# A minibinder against the PTS system ascorbate-specific IIA component

The binder covers a surface of helices and an exposed strand, where nonpolar patches lie among charged and polar side chains. This surface belongs to the ascorbate-specific IIA component of the phosphotransferase system (PTS) from Gammaproteobacteria. The 75-residue minibinder meets it mainly with three strands.

Target sequence: MNTLSVLILTRSMAGTEMLSVVRQRLETLNIDCHTLTFNPEASADTVYPHISGRINHIDKGAGVLVLIDSDATHQALFKKLSDELNVICVTGLNDAMIAAIKECDKLTLPQAAERVIQAGLAAIKKY

Starting binder sequence: GIKVEEFVKEPDPNPDLSDAKIEDAFANTDGDGKPYVDVEIEAKLKNGREVANDQFVYAGEKLYDELLALAKAAQ

In silico complex, binder last:
């Protein structure tokens, strides 16, 4: 069975630390989930093959959901990934989005993206 | 074996690499056609949590030939 994979893509170790915390709270995510950091000061030509190479390496045939800390000054990079590869990029990473991966086991890539977006939005609260 | 601290470049947040392990490795080329190995490592942070991080080791850099052989064996 082809399943989607998840890539948590951040400009620092924040994504790796968030994934670690969520994994300690949950027994399993049931989905192949990876992290990657990239240097925000490096040129797009430098970082694109690192990111696309990792995506191509982990894609199991159903595409890759990419969860990103922020699109700040890198919107063109993420649009290029979406245009050229079977991926959906979702920004605004929080831990609720990572936890929602557990619920994406049988979803298509677009369905998983929507599920993760809704979980992330629902977790944002004012106190 | 291959010691992770010998190819990791300036780790942040400064993890303890003594128990770091290679989780995966694969060969690729960058946009200029330069060959490298993408090495995924599992390392511990100072608080003891295990995290994954990638290192990109280019041809001519320390341990490239060894890491390339590892990547080919894993494929």
């Amino acid at each position: 069975m082809n399943t989607l994979s998840v890539l948590i893509l951040t400009r620092s170790m924040a994504g790796t630390e968030m994934l670690s915390v969520v994994r300690q709270r949950l027994e399993t995510l049931n989905i192949d989930c990876h992290t990657l950091t990239f240097n925000p000061e490096a040129s797009a030509d430098t970082v694109y093959p690192h990111i696309s190479g990792r995506i191509n390496h982990i894609d199991k045939g159903a595409g890759v959901l990419v969860l990103i800390d922020s699109d700040a000054t890198h919107q063109a990079l993420f649009k290029k990934l979406s245009d050229e590869l079977n991926v959906i990029c979702v920004t605004g990473l929080n831990d609720a989005m990572i936890a929602a991966i557990k619920e994406c086991d049988k979803l298509t890539l677009p369905q998983a993206a929507e599920r993760v977006i809704q979980a992330g939005l629902a977790a944002i609260k004012k106190y | 074996g291959i010691k992770v601290e010998e190819f990791v470049k300036e780790p942040d947040p400064n993890p303890d690499l003594s128990d770091a392990k290679i989780e995966d490795a694969f060969a690729n080329t960058d946009g200029d056609g330069k060959p490298y190995v993408d090495v995924e490592i599992e390392a511990k942070l100072k608080n003891g949590r295990e995290v994954a991080n990638d290192q990109f080791v280019y041809a001519g850099e320390k341990l490239y030939d060894e890491l390339l052989a590892l990547a080919k064996a894993a494929q």

All structures and outcomes here are computed with a structural model, so they are plausible predictions that no experiment has checked. Each mutant is made from the working design, the best binder up to that point, and compared with it. Mutations are always in the binder, and target residues are identified as such.

## Strand 3 along the target's helix and strand

Problem: Asn53, on strand 3, rests against target Met13. What does Asn53Phe do?

Solution: It is predicted to stabilize the complex and joins the working design. Phe53 still lies against Met13, and its ring probably suits that nonpolar side chain better than an amide does. Elsewhere, binder Pro13 and Glu40 settle against target Glu17 and Arg54 respectively, binder Glu42 pairs with target Arg23, and binder Tyr36 loses a hydrogen bond.

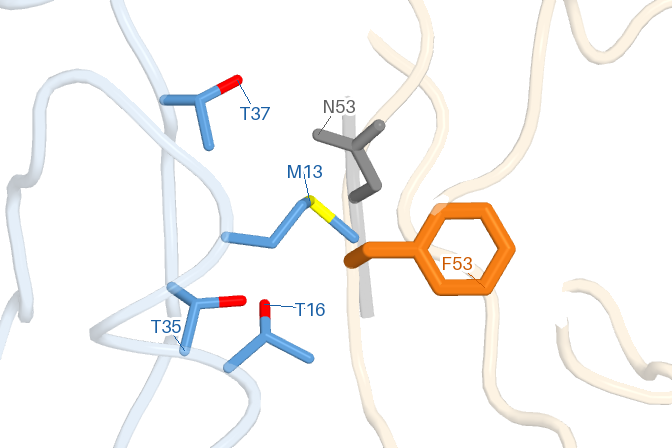
Asn53Phe, with the old side chain in gray, the new one in orange, and target Met13, Thr16, Thr35 and Thr37 in blue. Throughout, dashed lines are the polar contacts of just the one model drawn; the text counts only contacts that most of the models share.

Problem: Ala52 makes backbone hydrogen bonds to target Thr16 and Thr35. How does Ala52Thr fare?

Solution: The mutation is predicted to be harmless, and the working design stays as it is. Thr52 keeps both bonds, which need no particular side chain. The salt bridge from binder Glu42 to target Arg23 disappears at no evident cost.

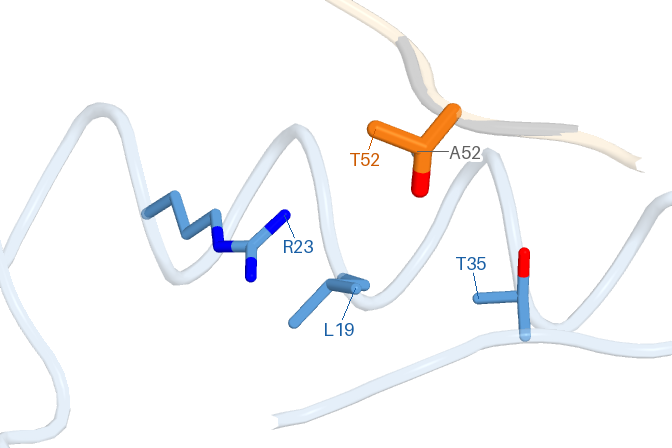
Ala52Thr beside target Leu19, Arg23 and Thr35.

Problem: Glu50 has a backbone hydrogen bond to target Ser20. What happens when Glu50Gln removes its charge?

Solution: The predicted effect is neutral, and the mutation is not kept. Gln50 makes the same bond, suggesting that the charge contributes little.

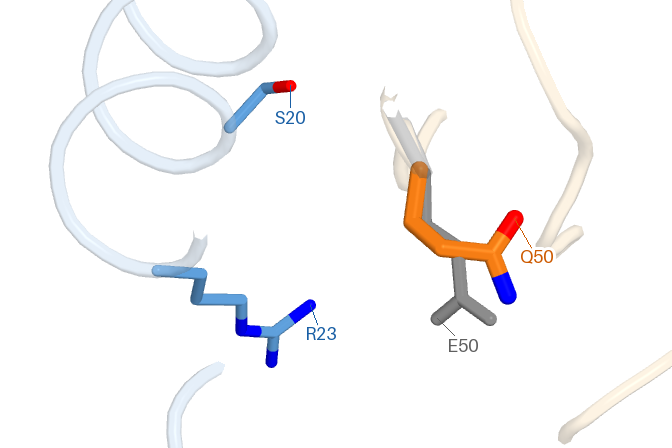
Glu50Gln near target Ser20 and Arg23.

## The sheet against the target's helices

Problem: Phe26, on strand 1, lies across target Gly53, Arg54 and His57. What follows from adding a hydroxyl with Phe26Tyr?

Solution: This mutant is predicted to destabilize the complex, so Phe26 stays. Tyr26 covers the same residues and adds a hydrogen bond to the backbone of target Arg54. However, binder Pro13 leaves target Met13, and binder Asp54 loses its hydrogen bond to target Thr37. Accommodating the hydroxyl may shift the binder enough to outweigh the new bond.

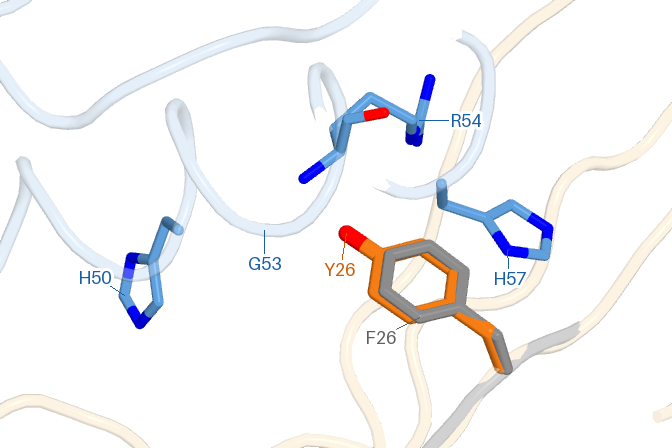
Phe26Tyr with target His50, Gly53, Arg54 and His57.

Problem: Arg49, on strand 3, forms a salt bridge with target Glu17, hydrogen-bonds to target Ser20, and leans on target Ser20 and Gln24. How does Arg49Lys, which keeps the charge, compare?

Solution: It is predicted to be very harmful and is rejected. Lys49 only grazes target Ser20, Val21 and Gln24. Farther away, binder Glu40 loses target His34, and binder Asp54 replaces Asp38 as a partner of target Arg54. Lysine probably lacks the reach and the broad hydrogen-bonding tip that let arginine engage several neighbours at once.

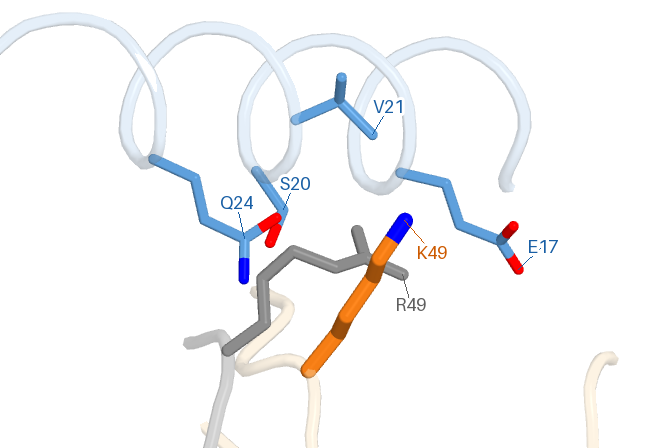
Arg49Lys facing target Glu17, Ser20, Val21 and Gln24.

Problem: On strand 2, Asp38 and Glu40 both form salt bridges with target Arg54, and Glu40 also touches and hydrogen-bonds to target His34. What do Asp38Arg and Glu40Leu do together?

Solution: The pair is predicted to destabilize the complex severely, and neither is kept. The model cannot place this binder reliably, so its contacts are unknown. Repulsion between Arg38 and target Arg54 is a plausible cause, though this mutant does not separate the two changes.

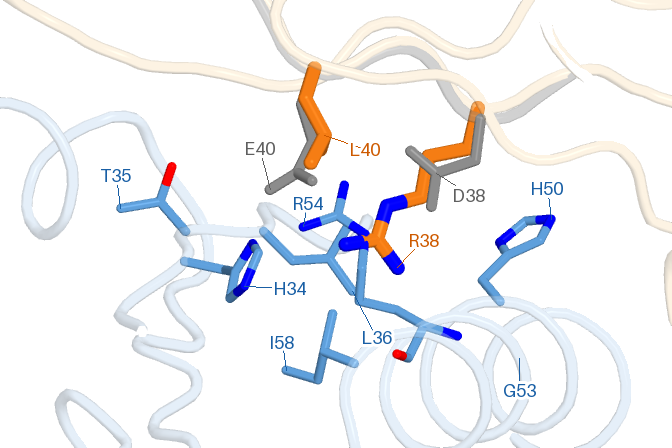
Asp38Arg and Glu40Leu, laid onto the earlier design's pose, near target His34, Leu36 and Arg54.

Problem: Asn28, on strand 1, hydrogen-bonds to the backbone of target Pro49, while Asp38 pairs with target Arg54. What is the effect of Asn28Gln with Asp38Lys?

Solution: Together they are predicted to be very harmful and are dropped. No dependable bound arrangement emerges. This mutant and the previous one both put a positive charge near target Arg54, which strengthens the case for repulsion without proving it.

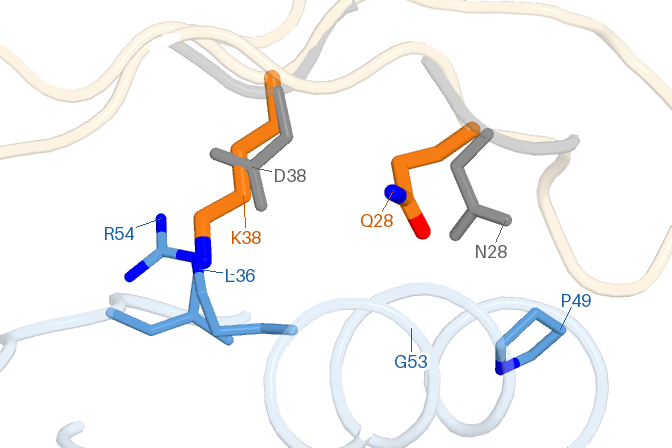
Asn28Gln and Asp38Lys, laid onto the earlier design's pose, with target Leu36, Pro49, Gly53 and Arg54.

Problem: The Phe26 ring covers target Gly53, Arg54 and His57. How does the smaller nonpolar side chain of Phe26Val perform?

Solution: Strong destabilization is predicted, and Phe26 remains. The binder's position becomes uncertain. Because glycine has no side chain, target Gly53 probably leaves a shallow space that a ring can fill but valine cannot reach.

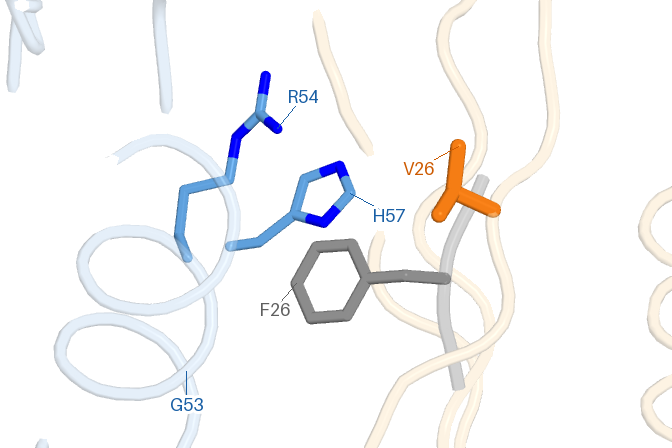
Phe26Val opposite target Gly53, Arg54 and His57.

## The loops and the middle of strand 3

Problem: Gly31, in a loop, just brushes target Pro49, and Ala52 has backbone hydrogen bonds to target Thr16 and Thr35. What comes of combining Gly31Ala and Ala52Thr?

Solution: The combination is predicted to be helpful, and both mutations enter the working design. Ala31 lightly touches target Asp45, Thr46 and Pro49, Thr52 keeps the backbone bonds, and binder Glu42 loses its salt bridge. Since Ala52Thr alone is neutral, the gain probably comes from Gly31Ala or from the pairing. Such light contacts explain little, although alanine may stiffen the loop.

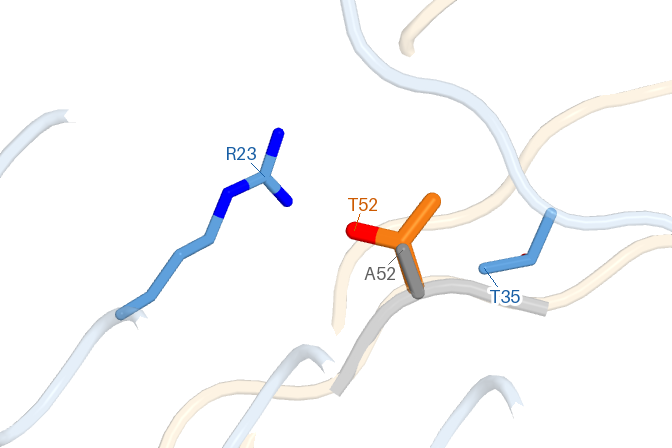
Ala52Thr next to target Arg23 and Thr35.

Problem: Asp54 sits against target Leu36 and hydrogen-bonds to the backbone of target Thr37. What does Asp54Gln change?

Solution: It is predicted to be harmful, so Asp54 is retained. Gln54 preserves both contacts and even adds a hydrogen bond to target Thr37, so the contacts do not explain the result. The loss of negative charge near target Arg54 may be responsible.

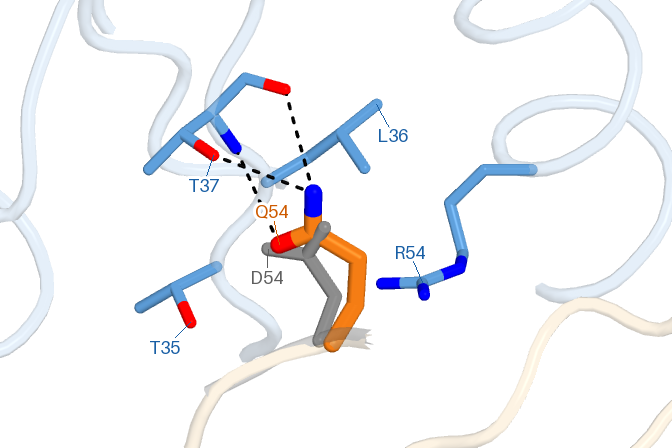
Asp54Gln among target Thr35, Leu36, Thr37 and Arg54.

Problem: Phe53 lies against target Met13. How does the present working design respond to Phe53Asn?

Solution: The reversal is predicted to destabilize the complex greatly and is discarded. Asn53 still touches Met13, but presumably buries less nonpolar surface. Binder Pro13, Asp38 and Glu40 lose contacts with target Glu17, Arg54 and His34 respectively, and new polar links from binder Thr52 and Asp54 do not appear to compensate.

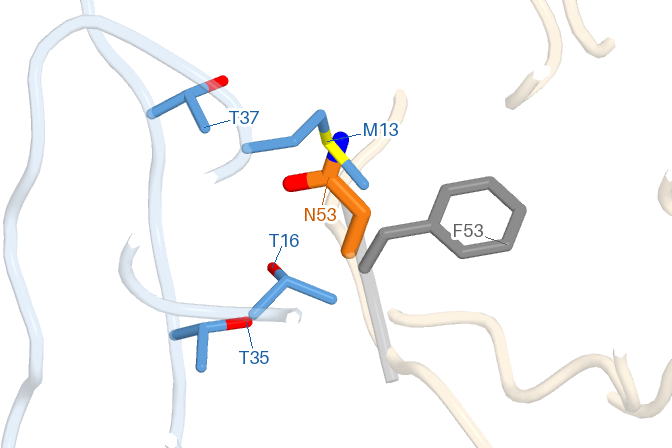
Phe53Asn with target Met13, Thr16, Thr35 and Thr37.

Problem: Pro15, in a loop, has no lasting contact with the target. What does Pro15Ile do?

Solution: Predicted to stabilize the complex, this mutant becomes the working design. Ile15 reaches target Met13, probably extending the nonpolar cover provided by binder Val51 and Phe53. Binder Leu45 and Arg49 settle against target Glu17, and binder Tyr36 regains its hydrogen bond to the backbone of target Pro49. The gain comes despite lost contacts at binder Pro13, Asp38 and Glu40, so the Asp38 salt bridge seems dispensable.

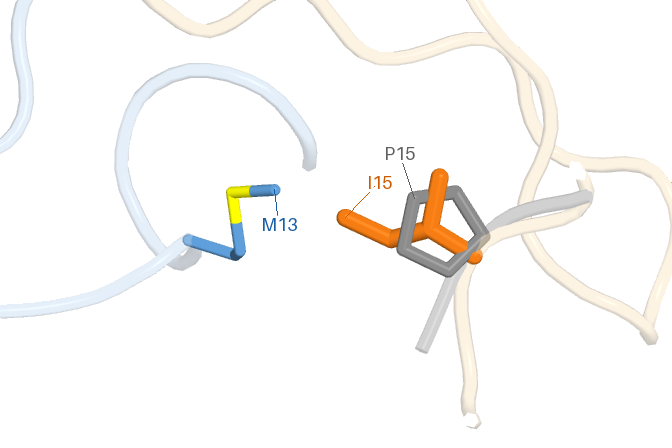
Pro15Ile beside target Met13, with the old binder laid onto the new pose.

## The length of strand 3

Problem: Thr52 now has a backbone hydrogen bond to target Thr16 and a hydrogen bond to target Thr35. How does Thr52His fare?

Solution: It is predicted to be harmless but brings no gain, so Thr52 stays. His52 makes backbone bonds to both threonines. As with alanine, the main chain seems to do the work here.

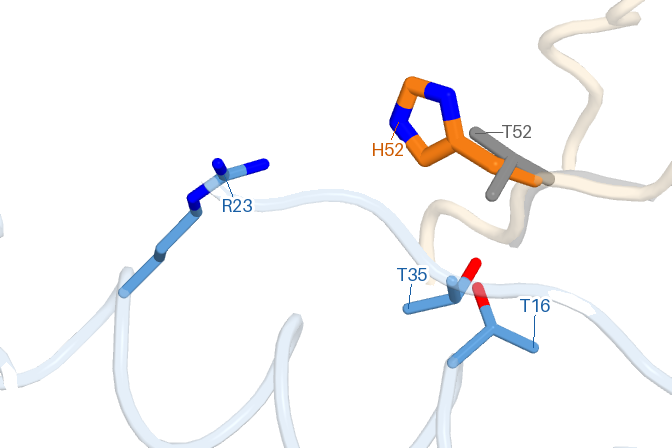
Thr52His near target Thr16, Arg23 and Thr35.

Problem: Phe56 rests on target His50. What happens when Phe56Tyr adds a hydroxyl?

Solution: Predicted stability is about the same, and Phe56 is kept. Tyr56 rests on the same histidine. Unlike position 26, this site apparently accepts a hydroxyl without disturbing other contacts.

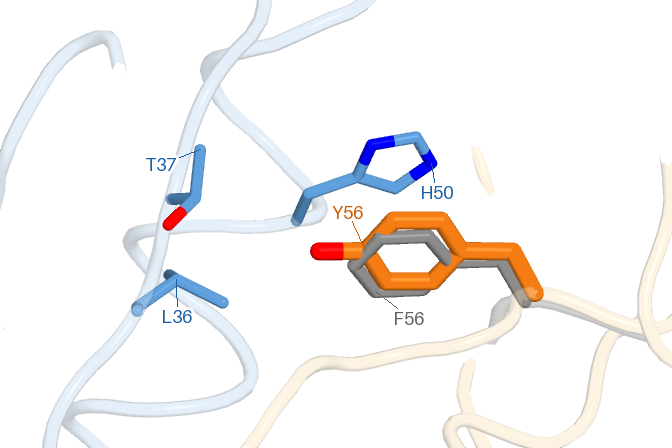
Phe56Tyr with target Leu36, Thr37 and His50.

Problem: Glu50 still has its backbone hydrogen bond to target Ser20. What does Glu50Gln do now that Ile15, Ala31 and Thr52 are present?

Solution: Again it is predicted to be neutral and is not adopted. Gln50 retains the bond, which appears independent of side-chain charge in either setting.

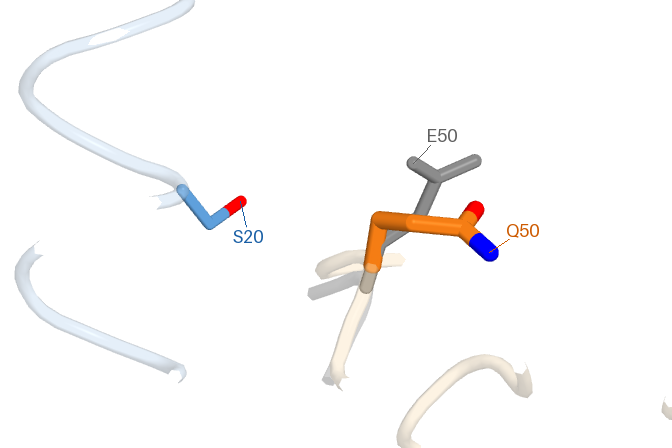
Glu50Gln beside target Ser20.

Problem: Glu50Asp keeps the charge but shortens the residue bonded to target Ser20. Does length matter?

Solution: The shortening is predicted to be harmless, leaving the working design unchanged. Asp50 makes the same backbone bond, which likely explains why glutamate, glutamine and aspartate serve equally well.

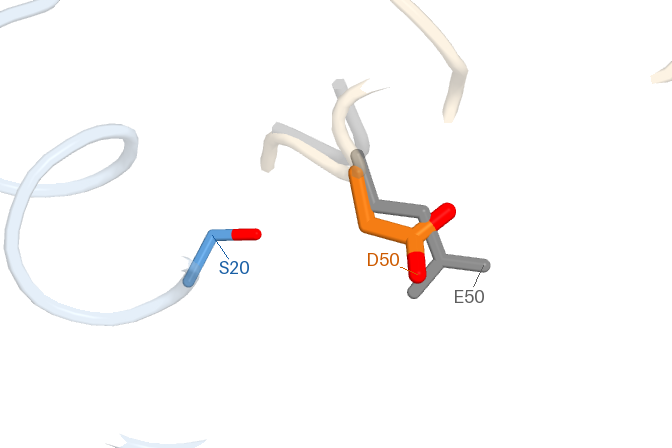
Glu50Asp beside target Ser20.

## Around target Gly53 and Arg54

Problem: Glu40 and Asp54 now both form salt bridges with target Arg54, and Asp54 also touches target Leu36. What results from Glu40Tyr with Asp54Trp?

Solution: A large destabilization is predicted, and both mutations are rejected. The model finds no trustworthy placement for the binder. Two bulky rings may crowd the site while removing both salt bridges, but neither mutation can be blamed alone.

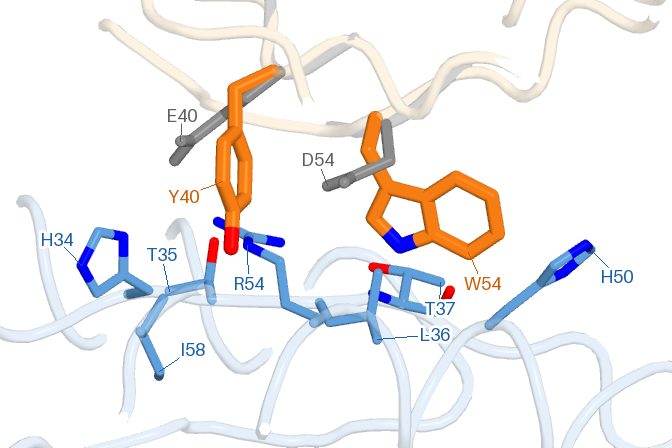
Glu40Tyr and Asp54Trp, laid onto the earlier design's pose, around target His34, Leu36, His50 and Arg54.

Problem: Asn28 now only skims target Pro49 and Gly53. What is the effect of Asn28Ser?

Solution: It is predicted to be neither helpful nor harmful, and Asn28 stays. Ser28 keeps a faint contact with target Gly53. This position probably has little to lose in the present design.

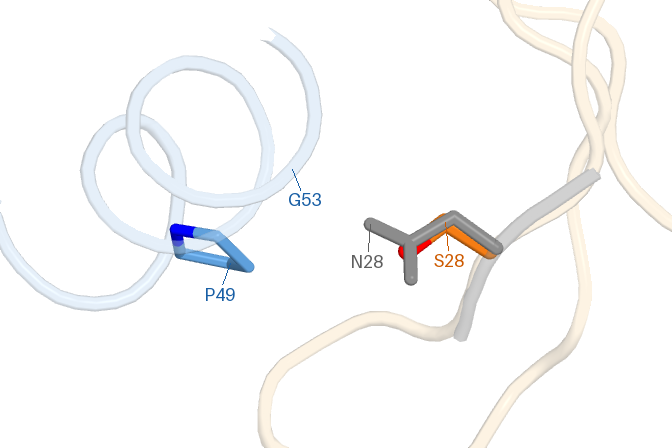
Asn28Ser near target Pro49 and Gly53.

Problem: Glu40 forms a salt bridge with target Arg54. What does Glu40Leu do by itself?

Solution: The mutation is predicted to be harmless, though it is not carried forward. Leu40 hardly reaches Arg54, which may be adequately paired with binder Asp54. This points toward Asp38Arg as the trouble in the earlier double mutant, although the working design has changed since then.

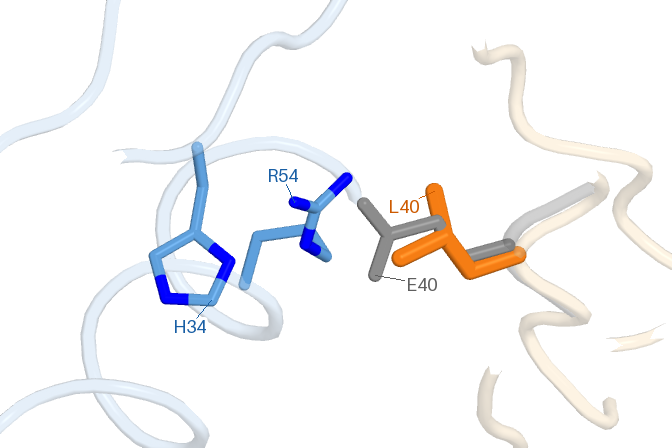
Glu40Leu with target His34 and Arg54.

## The whole interface

The best design overall carries Pro15Ile, Gly31Ala, Ala52Thr and Asn53Phe. It is predicted to form a much more stable complex than the starting binder, and its interface is modelled with confidence.

Final binder sequence: GIKVEEFVKEPDPNIDLSDAKIEDAFANTDADGKPYVDVEIEAKLKNGREVTFDQFVYAGEKLYDELLALAKAAQ

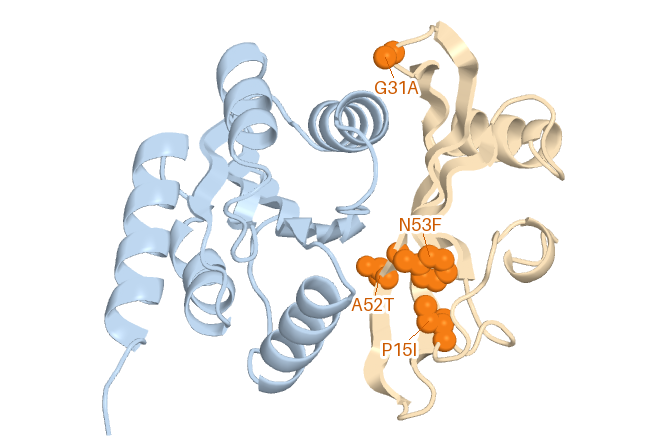
The final complex, with the target in pale blue, the binder in pale orange, and the side chains that differ from the start as orange spheres.

The predictions favor nonpolar cover for target Met13, supplied by phenylalanine at binder position 53 and isoleucine at 15, alongside Val51. They also favor phenylalanine at 26, over target Gly53, Arg54 and His57, and arginine at 49, beside target Glu17 and Ser20. Aspartate at 54 suits the neighbourhood of target Arg54, and alanine at 31 is favored in the company of Thr52.

Other binder positions appear more tolerant. Positions 50 and 52 contribute mainly backbone hydrogen bonds, 56 accepts phenylalanine or tyrosine, 28 accepts serine, and 40 can give up its salt bridge while Asp54 is present.

The predictions argue against tyrosine or valine at 26, lysine at 49, asparagine at 53 and glutamine at 54. On the less direct evidence of double mutants, they also discourage a positive charge at 38 and bulky rings at both 40 and 54. An extra hydrogen bond is no guarantee of a predicted gain here, where shape, nonpolar cover and suitable charge seem to count for more.